Design review of an antibody Fv against a DPANN plasmid stabilization protein

The target was a plasmid stabilization protein from the DPANN group of archaea, and the sequence used may represent only one domain of it.

Target sequence: MYEIFLQPPAEHFIKNLIKEKQKKILDKIEELSENPQKGHELLGRLKGLRSLRIDTYRVIYKIKSAKLIVYVLSVGNRGNVYSKNIQNP

The binder was a 233-residue antibody Fv, with VH and VL each numbered sequentially along the chain shown.

Starting design: VH: QVQLVQSGSEVKKPGASVKVSCKASGYTFTKYYISWVRQAPGQGLEWMGWINTQNGNTKYGNNLQGRVTVTTDTSTATAYMEVRSLTSDDTAVYYCARTNNKRFSPGIDVWGQGTLVTVSS VL: DVVMTQSPLSLPVTLGQPASISCRSSQSLTFGNLFDDLNWFQQRPGQSPRRLIYKADDRASGVPDRFSGSGSGTTFTLKISRVEAEDVGIYYCMQVLQLPWTFGQGTKVEIK

The site lay mainly on a helical stretch of the target, from Glu11 to Glu34, together with strand residues Ile4 and Leu6 and the terminal Met1. It offered hydrophobic side chains (Ile4, Leu6, Ile14, Leu26 and Ile29), a run of lysines (Lys15, Lys19 and Lys23) and several glutamates (Glu11, Glu30 and Glu34). In the starting design, VH faced the Glu30 and Glu34 end, while VL faced Glu11 and the lysines. Below, binder residues carry a VH or VL label, and unlabelled residues belong to the target.

All structures and binding outcomes here were computed predictions, and none was measured. Each mutant was made from, and compared with, the best design up to that point, called the reference.

Mutant 1. VH lysine 31 was changed to asparagine and VH lysine 102 to arginine. In CDR-H1, VH Lys31 had formed a salt bridge with Glu34, and in CDR-H3, VH Lys102 had packed against Met1 and Glu30. The pair was predicted to weaken binding and was not kept. The mutant could not be placed on the target with confidence, so its contacts were unknown. Losing a charge pair or fitting a bulkier charged group beside Met1 could have been responsible, but the two effects were not separated.

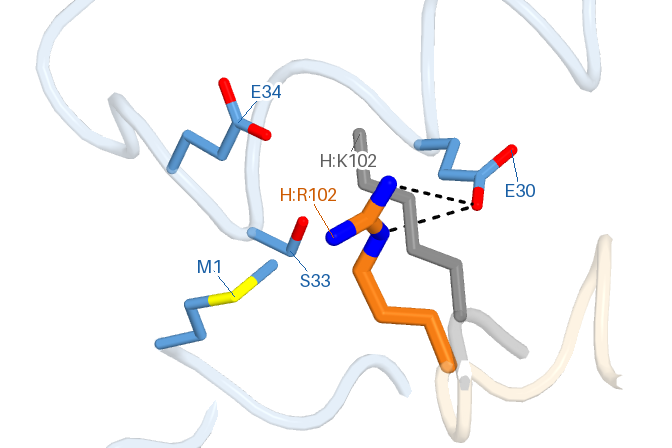
VH lysine 102 to arginine beside Met1, Glu30, Ser33 and Glu34, with the old side chain in gray, the new one in orange and target residues in blue. Only one of the repeated predictions is pictured each time, with dashes for its possible hydrogen bonds; the text counts only contacts that most of the models share.

Mutant 2. VH lysine 31 to asparagine was combined with VL aspartate 58 to glutamine, in CDR-L2. The old residues had formed salt bridges with Glu34 and Lys19, respectively. Predicted binding was essentially unchanged, and the reference stayed. VH Asn31 made no lasting contact, and VL Gln58 only grazed Lys19. Both bridges therefore seemed dispensable, perhaps because exposed charges are nearly as well satisfied by water. This cast suspicion on VH Arg102 in mutant 1, although that mutation was never tested alone.

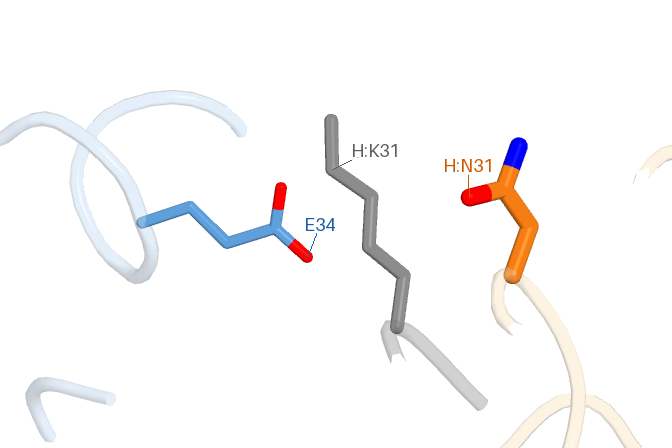
VH lysine 31 to asparagine, shown with target Glu34.

Mutant 3. VL aspartate 58, the salt-bridge partner of Lys19, was changed to glutamate. This was expected neither to help nor to hurt binding, and it was not adopted. VL Glu58 made the same bridge. The flexible lysine could presumably accommodate an acid one carbon longer without gaining anything from it.

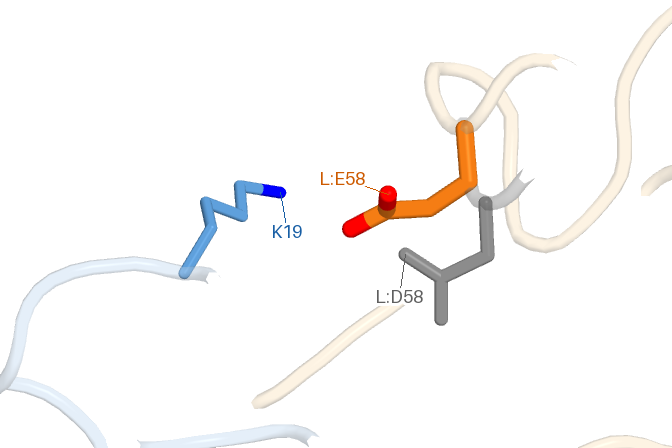
VL aspartate 58 to glutamate, shown with target Lys19.

Mutant 4. Two neighbours in CDR-L1 were mutated, VL phenylalanine 31 to tyrosine and VL glycine 32 to lysine. VL Phe31 had made no consistent contact, and VL Gly32 had only brushed Glu11. Together they were predicted to strengthen binding, and this mutant became the reference. VL Lys32 now packed against Glu11, while VL Leu34 lost its own packing there and VL Tyr31 stayed clear of the target. A long, positive side chain plausibly suited this acidic spot better than glycine, which has no side chain to offer, but the gain could be credited only to the pair.

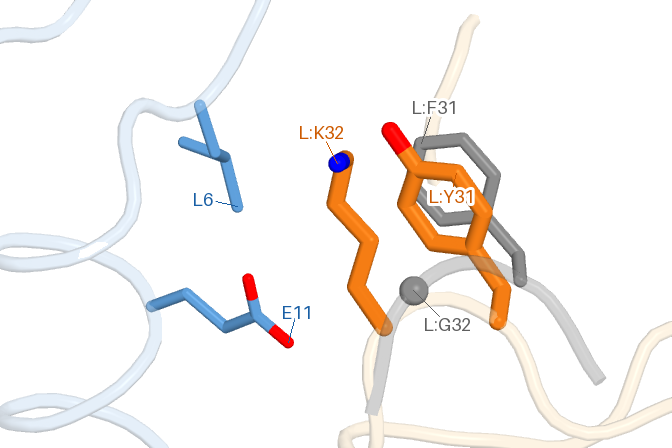
VL glycine 32 to lysine and VL phenylalanine 31 to tyrosine, shown with target Leu6 and Glu11.

Mutant 5. VH proline 106, a CDR-H3 residue with no stable target contact, was changed to arginine. Predicted binding was much stronger, and the mutation was carried forward. VH Arg106 made no stable contact either, but its neighbour VH Ser105 gained a hydrogen bond to Glu30. Proline restricts the backbone, so replacing it may have let the loop settle into a better position. The added positive charge may also have suited this acidic end of the site. Either way, the effect appeared to be indirect.

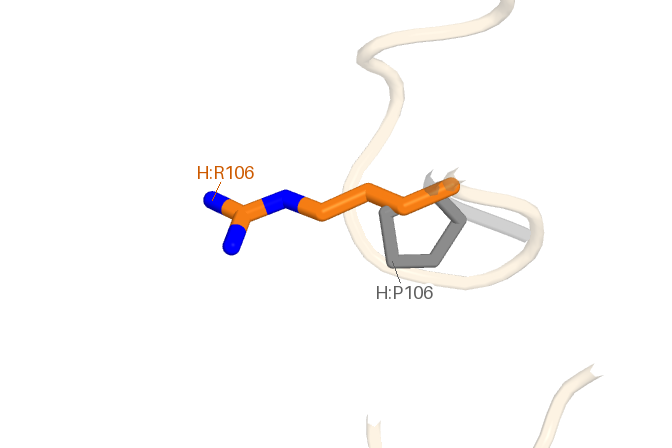
VH proline 106 to arginine, with no target residue near enough to be drawn.

Mutant 6. VH lysine 31 was changed to arginine. In the reference, the lysine both packed against Glu34 and formed a salt bridge with it. The change made no appreciable difference to predicted binding and was set aside. VH Arg31 reproduced both interactions, as might be expected of another long, positive side chain.

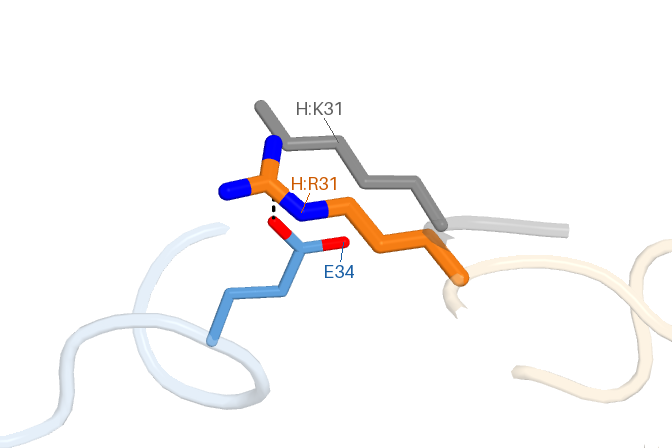
VH lysine 31 to arginine, shown with target Glu34.

Mutant 7. VH phenylalanine 104 to tyrosine was paired with VL leucine 34 to phenylalanine. VH Phe104, in CDR-H3, had packed against Leu6, Leu26, Ile29 and Glu30 and made a backbone hydrogen bond to Glu30. VL Leu34, in CDR-L1, had rested on Ile14 and Lys15. The combination was expected to reduce affinity greatly and was dropped. No reliable bound structure emerged. The tyrosine could have pushed a polar hydroxyl into a hydrophobic patch, or the larger ring on VL could have crowded the helix, and either or both might have been at fault.

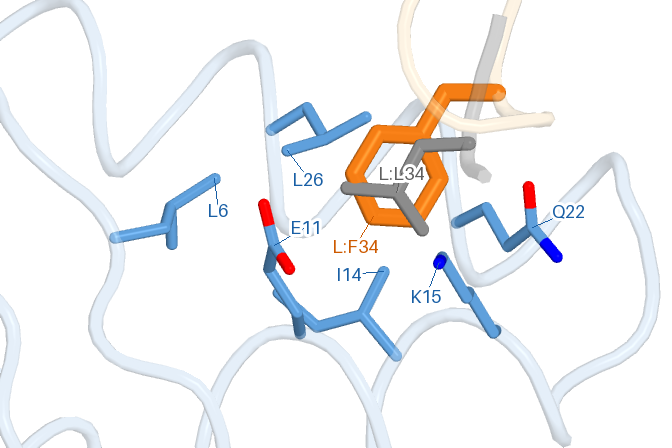
VL leucine 34 to phenylalanine, shown with target Leu6, Glu11, Ile14, Lys15, Gln22 and Leu26.

Mutant 8. VL aspartate 58 was changed to asparagine. In this reference, its salt bridge was with Lys23 rather than Lys19. Predicted binding stayed about level, so the aspartate remained. The neutral VL Asn58 made only glancing contact with Lys23. As in mutant 2, removing the charge seemed to cost little, which fitted a loose interaction that could shift between lysines.

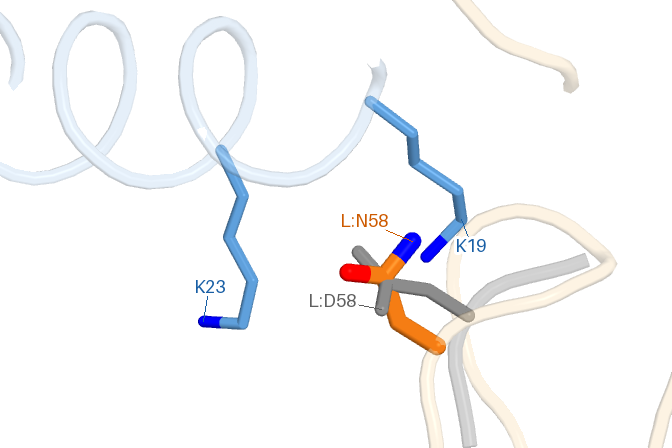
VL aspartate 58 to asparagine, shown with target Lys19 and Lys23.

Mutant 9. VH phenylalanine 104 was changed to alanine, removing the ring that had lain against Leu6, Leu26, Ile29 and Glu30 from a residue also hydrogen-bonded to Glu30 through the backbone. Predicted binding was far weaker, and the reference was retained. The mutant had no trustworthy docked position. A methyl group could hardly cover the same hydrophobic surface, and because this mutation was made alone, it gave direct evidence that the ring anchored the modelled interface.

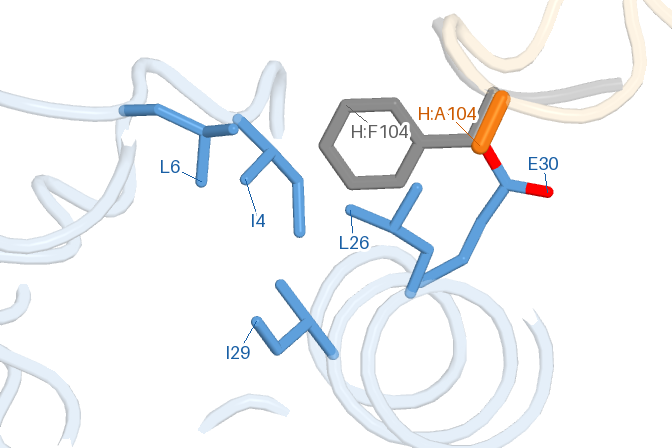
VH phenylalanine 104 to alanine, overlaid on the reference pose with target Ile4, Leu6, Leu26, Ile29 and Glu30.

Mutant 10. VH glutamine 54, in CDR-H2, was changed to histidine and VH lysine 102 to asparagine. VH Gln54 had just reached Met1, while VH Lys102 had packed against Met1 and Glu30 and by now also formed a salt bridge with Glu34. These mutations were predicted to weaken binding sharply, and neither was kept. VH His54 had no persistent contact, and VH Asn102 retained only the packing on Glu30. The shorter, neutral side chain was the likelier cause, though it was not isolated. Taken with mutant 1, this suggested that the position needed the particular reach and slender shape of lysine as well as its charge.

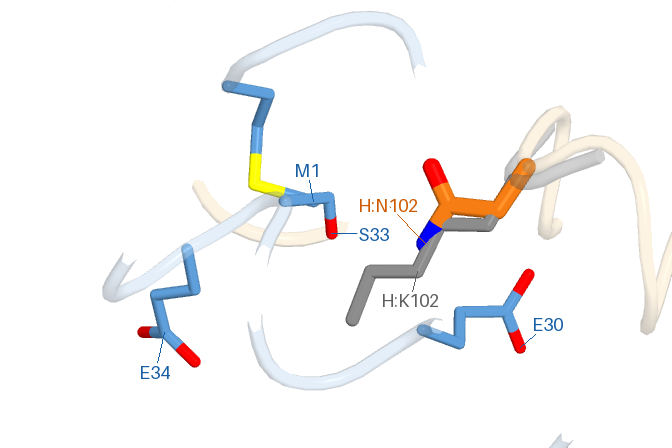
VH lysine 102 to asparagine, shown with target Met1, Glu30, Ser33 and Glu34.

Mutant 11. VL asparagine 33, in CDR-L1, was changed to serine. The asparagine had been in only marginal contact with Glu11 and Lys15. This mutation was expected to enhance affinity, and the mutant became the new reference. VL Ser33 hydrogen-bonded to Glu11 through both the backbone and its side chain. A hydroxyl is a good donor to a carboxylate, and the smaller residue probably let the loop sit close enough to use it.

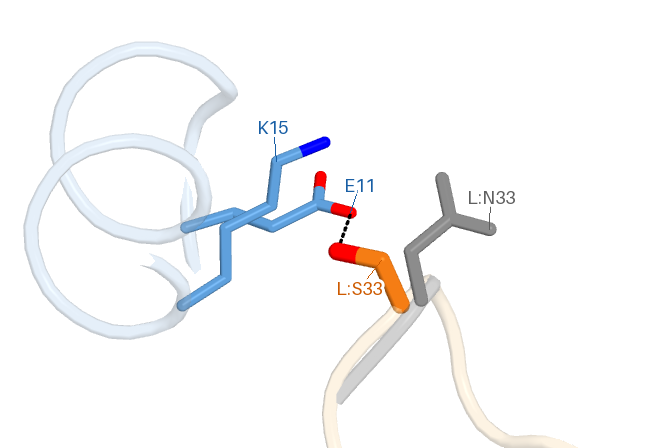
VL asparagine 33 to serine, shown with target Glu11 and Lys15.

Mutant 12. VH arginine 103 was changed to tyrosine and VH phenylalanine 104 to tryptophan. Both old residues had made backbone hydrogen bonds to Glu30, and VH Phe104 had packed against Ile4, Leu6, Leu26, Ile29 and Glu30. The double change was expected to hurt binding severely and was discarded. The prediction did not settle on a credible complex. Tryptophan may have been too large for the patch, or losing the arginine may have disturbed the loop and its charge. With the alanine and tyrosine results, this was consistent with a close fit around phenylalanine.

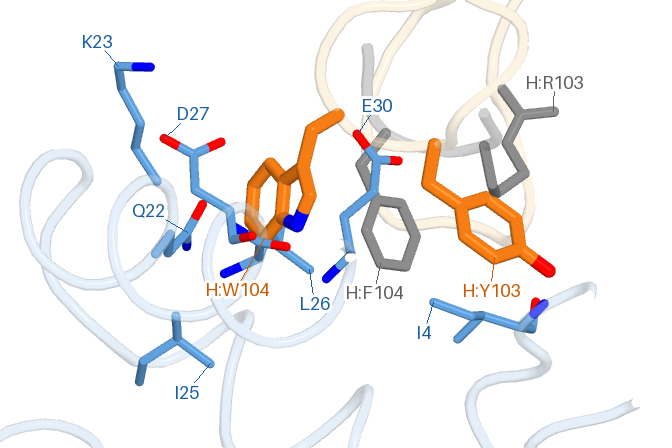
VH phenylalanine 104 to tryptophan and VH arginine 103 to tyrosine, overlaid on the reference pose with target Ile4, Gln22, Lys23, Ile25, Leu26, Asp27 and Glu30.

Mutant 13. VH lysine 31 to arginine was tried on the updated reference, where the lysine still packed against Glu34 and formed a salt bridge with it. Once again, predicted binding hardly moved, and the lysine stayed. VH Arg31 kept both contacts, suggesting that the two basic residues were interchangeable here.

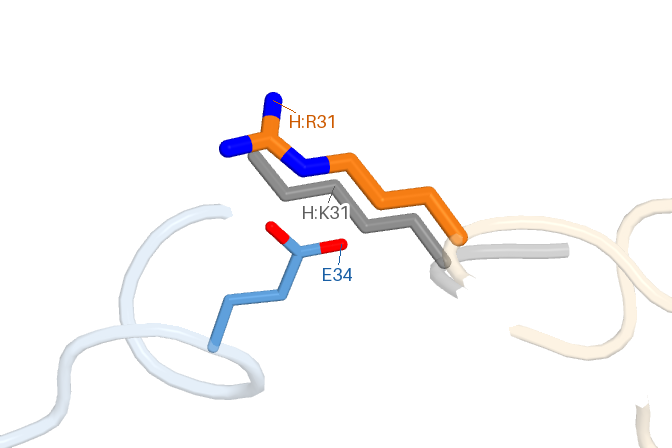
VH lysine 31 to arginine in the updated reference, shown with target Glu34.

Mutant 14. VL alanine 60, in CDR-L2 and without any regular target contact, was changed to serine. Affinity was expected to remain much the same, and the mutation was not taken up. VL Ser60 also stayed off the target, so its hydroxyl apparently had no partner across the interface.

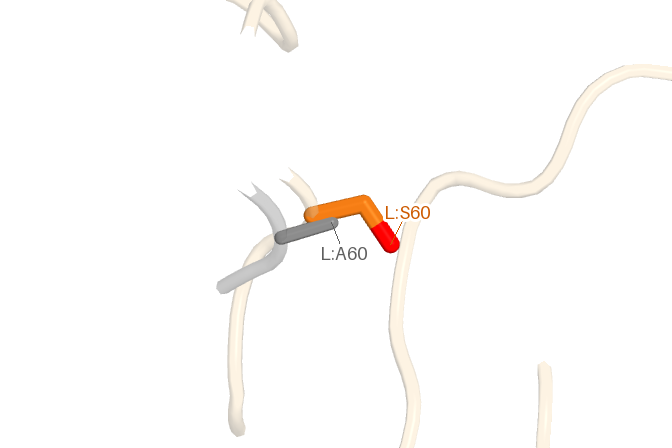
VL alanine 60 to serine, with no target residue close enough to appear.

Mutant 15. VL lysine 32 was changed to arginine and VL tryptophan 101 to tyrosine. VL Lys32 had packed against Leu6 and Glu11, whereas VL Trp101, in CDR-L3, had made no sustained target contact. Predicted binding was weaker, and the reference stood. VL Arg32 packed against Glu11, formed a salt bridge with it and hydrogen-bonded to the backbone of Leu6, while VL Tyr101 remained away from the target. These added polar contacts did not explain the decline. Lost packing on Leu6 or lost internal support from the tryptophan might have mattered, but neither was tested separately.

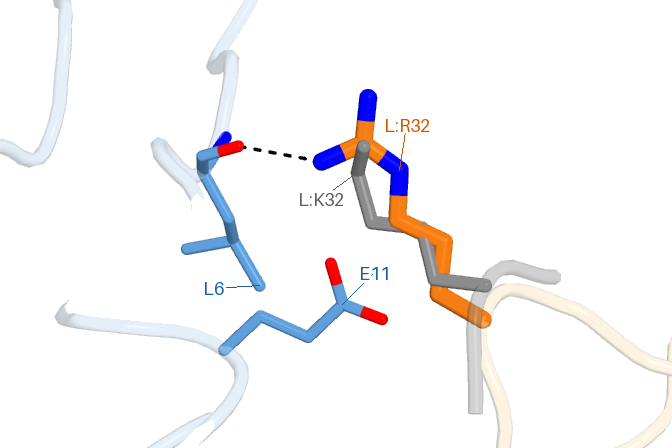
VL lysine 32 to arginine, shown with target Leu6 and Glu11.

Mutant 16. VL aspartate 58, by then only lightly touching Lys19 and Lys23, was changed to isoleucine. The mutation was predicted to leave binding about where it was, and it was not kept. VL Ile58 packed against Lys23, but the framework residue VL Tyr54 lost its hydrogen bond to that lysine. The two changes may have offset each other, and the result again suggested a tolerant position.

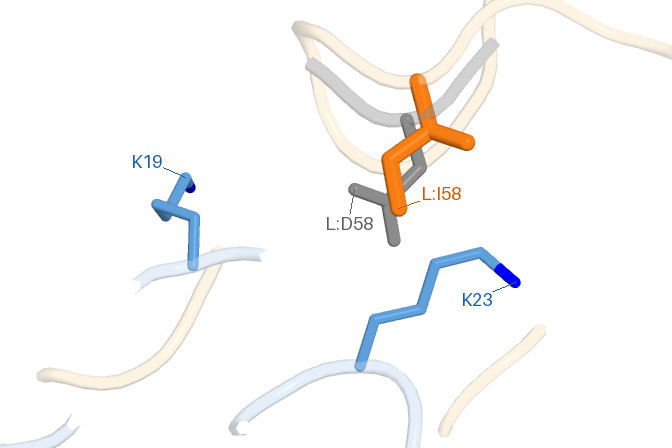
VL aspartate 58 to isoleucine, shown with target Lys19 and Lys23.

The best design overall was mutant 11. It carried VH proline 106 to arginine, VL phenylalanine 31 to tyrosine, VL glycine 32 to lysine and VL asparagine 33 to serine. Its predicted binding was far stronger than that of the starting design, and its interface was modelled with confidence.

Final design: VH: QVQLVQSGSEVKKPGASVKVSCKASGYTFTKYYISWVRQAPGQGLEWMGWINTQNGNTKYGNNLQGRVTVTTDTSTATAYMEVRSLTSDDTAVYYCARTNNKRFSRGIDVWGQGTLVTVSS VL: DVVMTQSPLSLPVTLGQPASISCRSSQSLTYKSLFDDLNWFQQRPGQSPRRLIYKADDRASGVPDRFSGSGSGTTFTLKISRVEAEDVGIYYCMQVLQLPWTFGQGTKVEIK

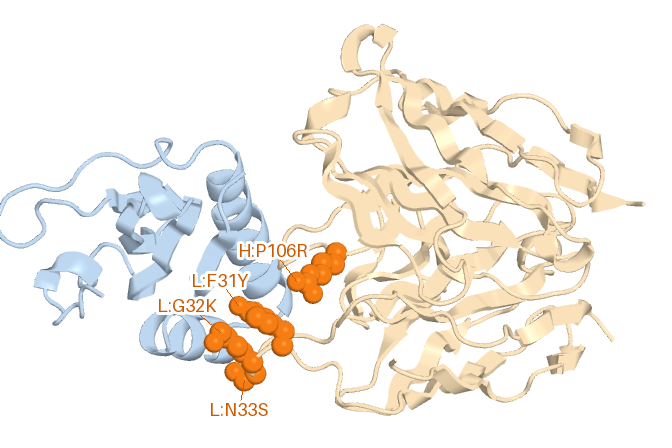
The whole final complex, with the target in pale blue, the binder in pale orange and side chains that differ from the start as orange spheres.

For this target, the predictions favored phenylalanine at VH 104 on the hydrophobic patch of Ile4, Leu6, Leu26 and Ile29. Around it, they favored lysine at VH 102, spanning Met1, Glu30 and Glu34, and hydrogen bonds to Glu30 from the backbone at VH Arg103 and VH Phe104 and from VH Ser105. Arginine was strongly preferred to proline at VH 106, despite making no lasting contact itself.

On VL, the favored arrangement gathered around Glu11, with a long lysine at VL 32 (introduced alongside VL Tyr31), a small hydrogen-bond donor at VL 33 and leucine at VL 34, which packed on Glu11, Ile14 and Lys15 in the final model. VL Phe35 on Leu26, VL Tyr54 on Lys23 and VL Asp57 on Lys19 completed the interface but were never mutated. VH 31, VL 58 and VL 60 tolerated substitution and offered no predicted gain.

The clearest change to avoid was removing the ring at VH 104. The predictions also went against enlarging that ring or VL Leu34, and against replacing VH Lys102, VH Arg103, VL Lys32 or VL Trp101, though all of that evidence came from paired mutations.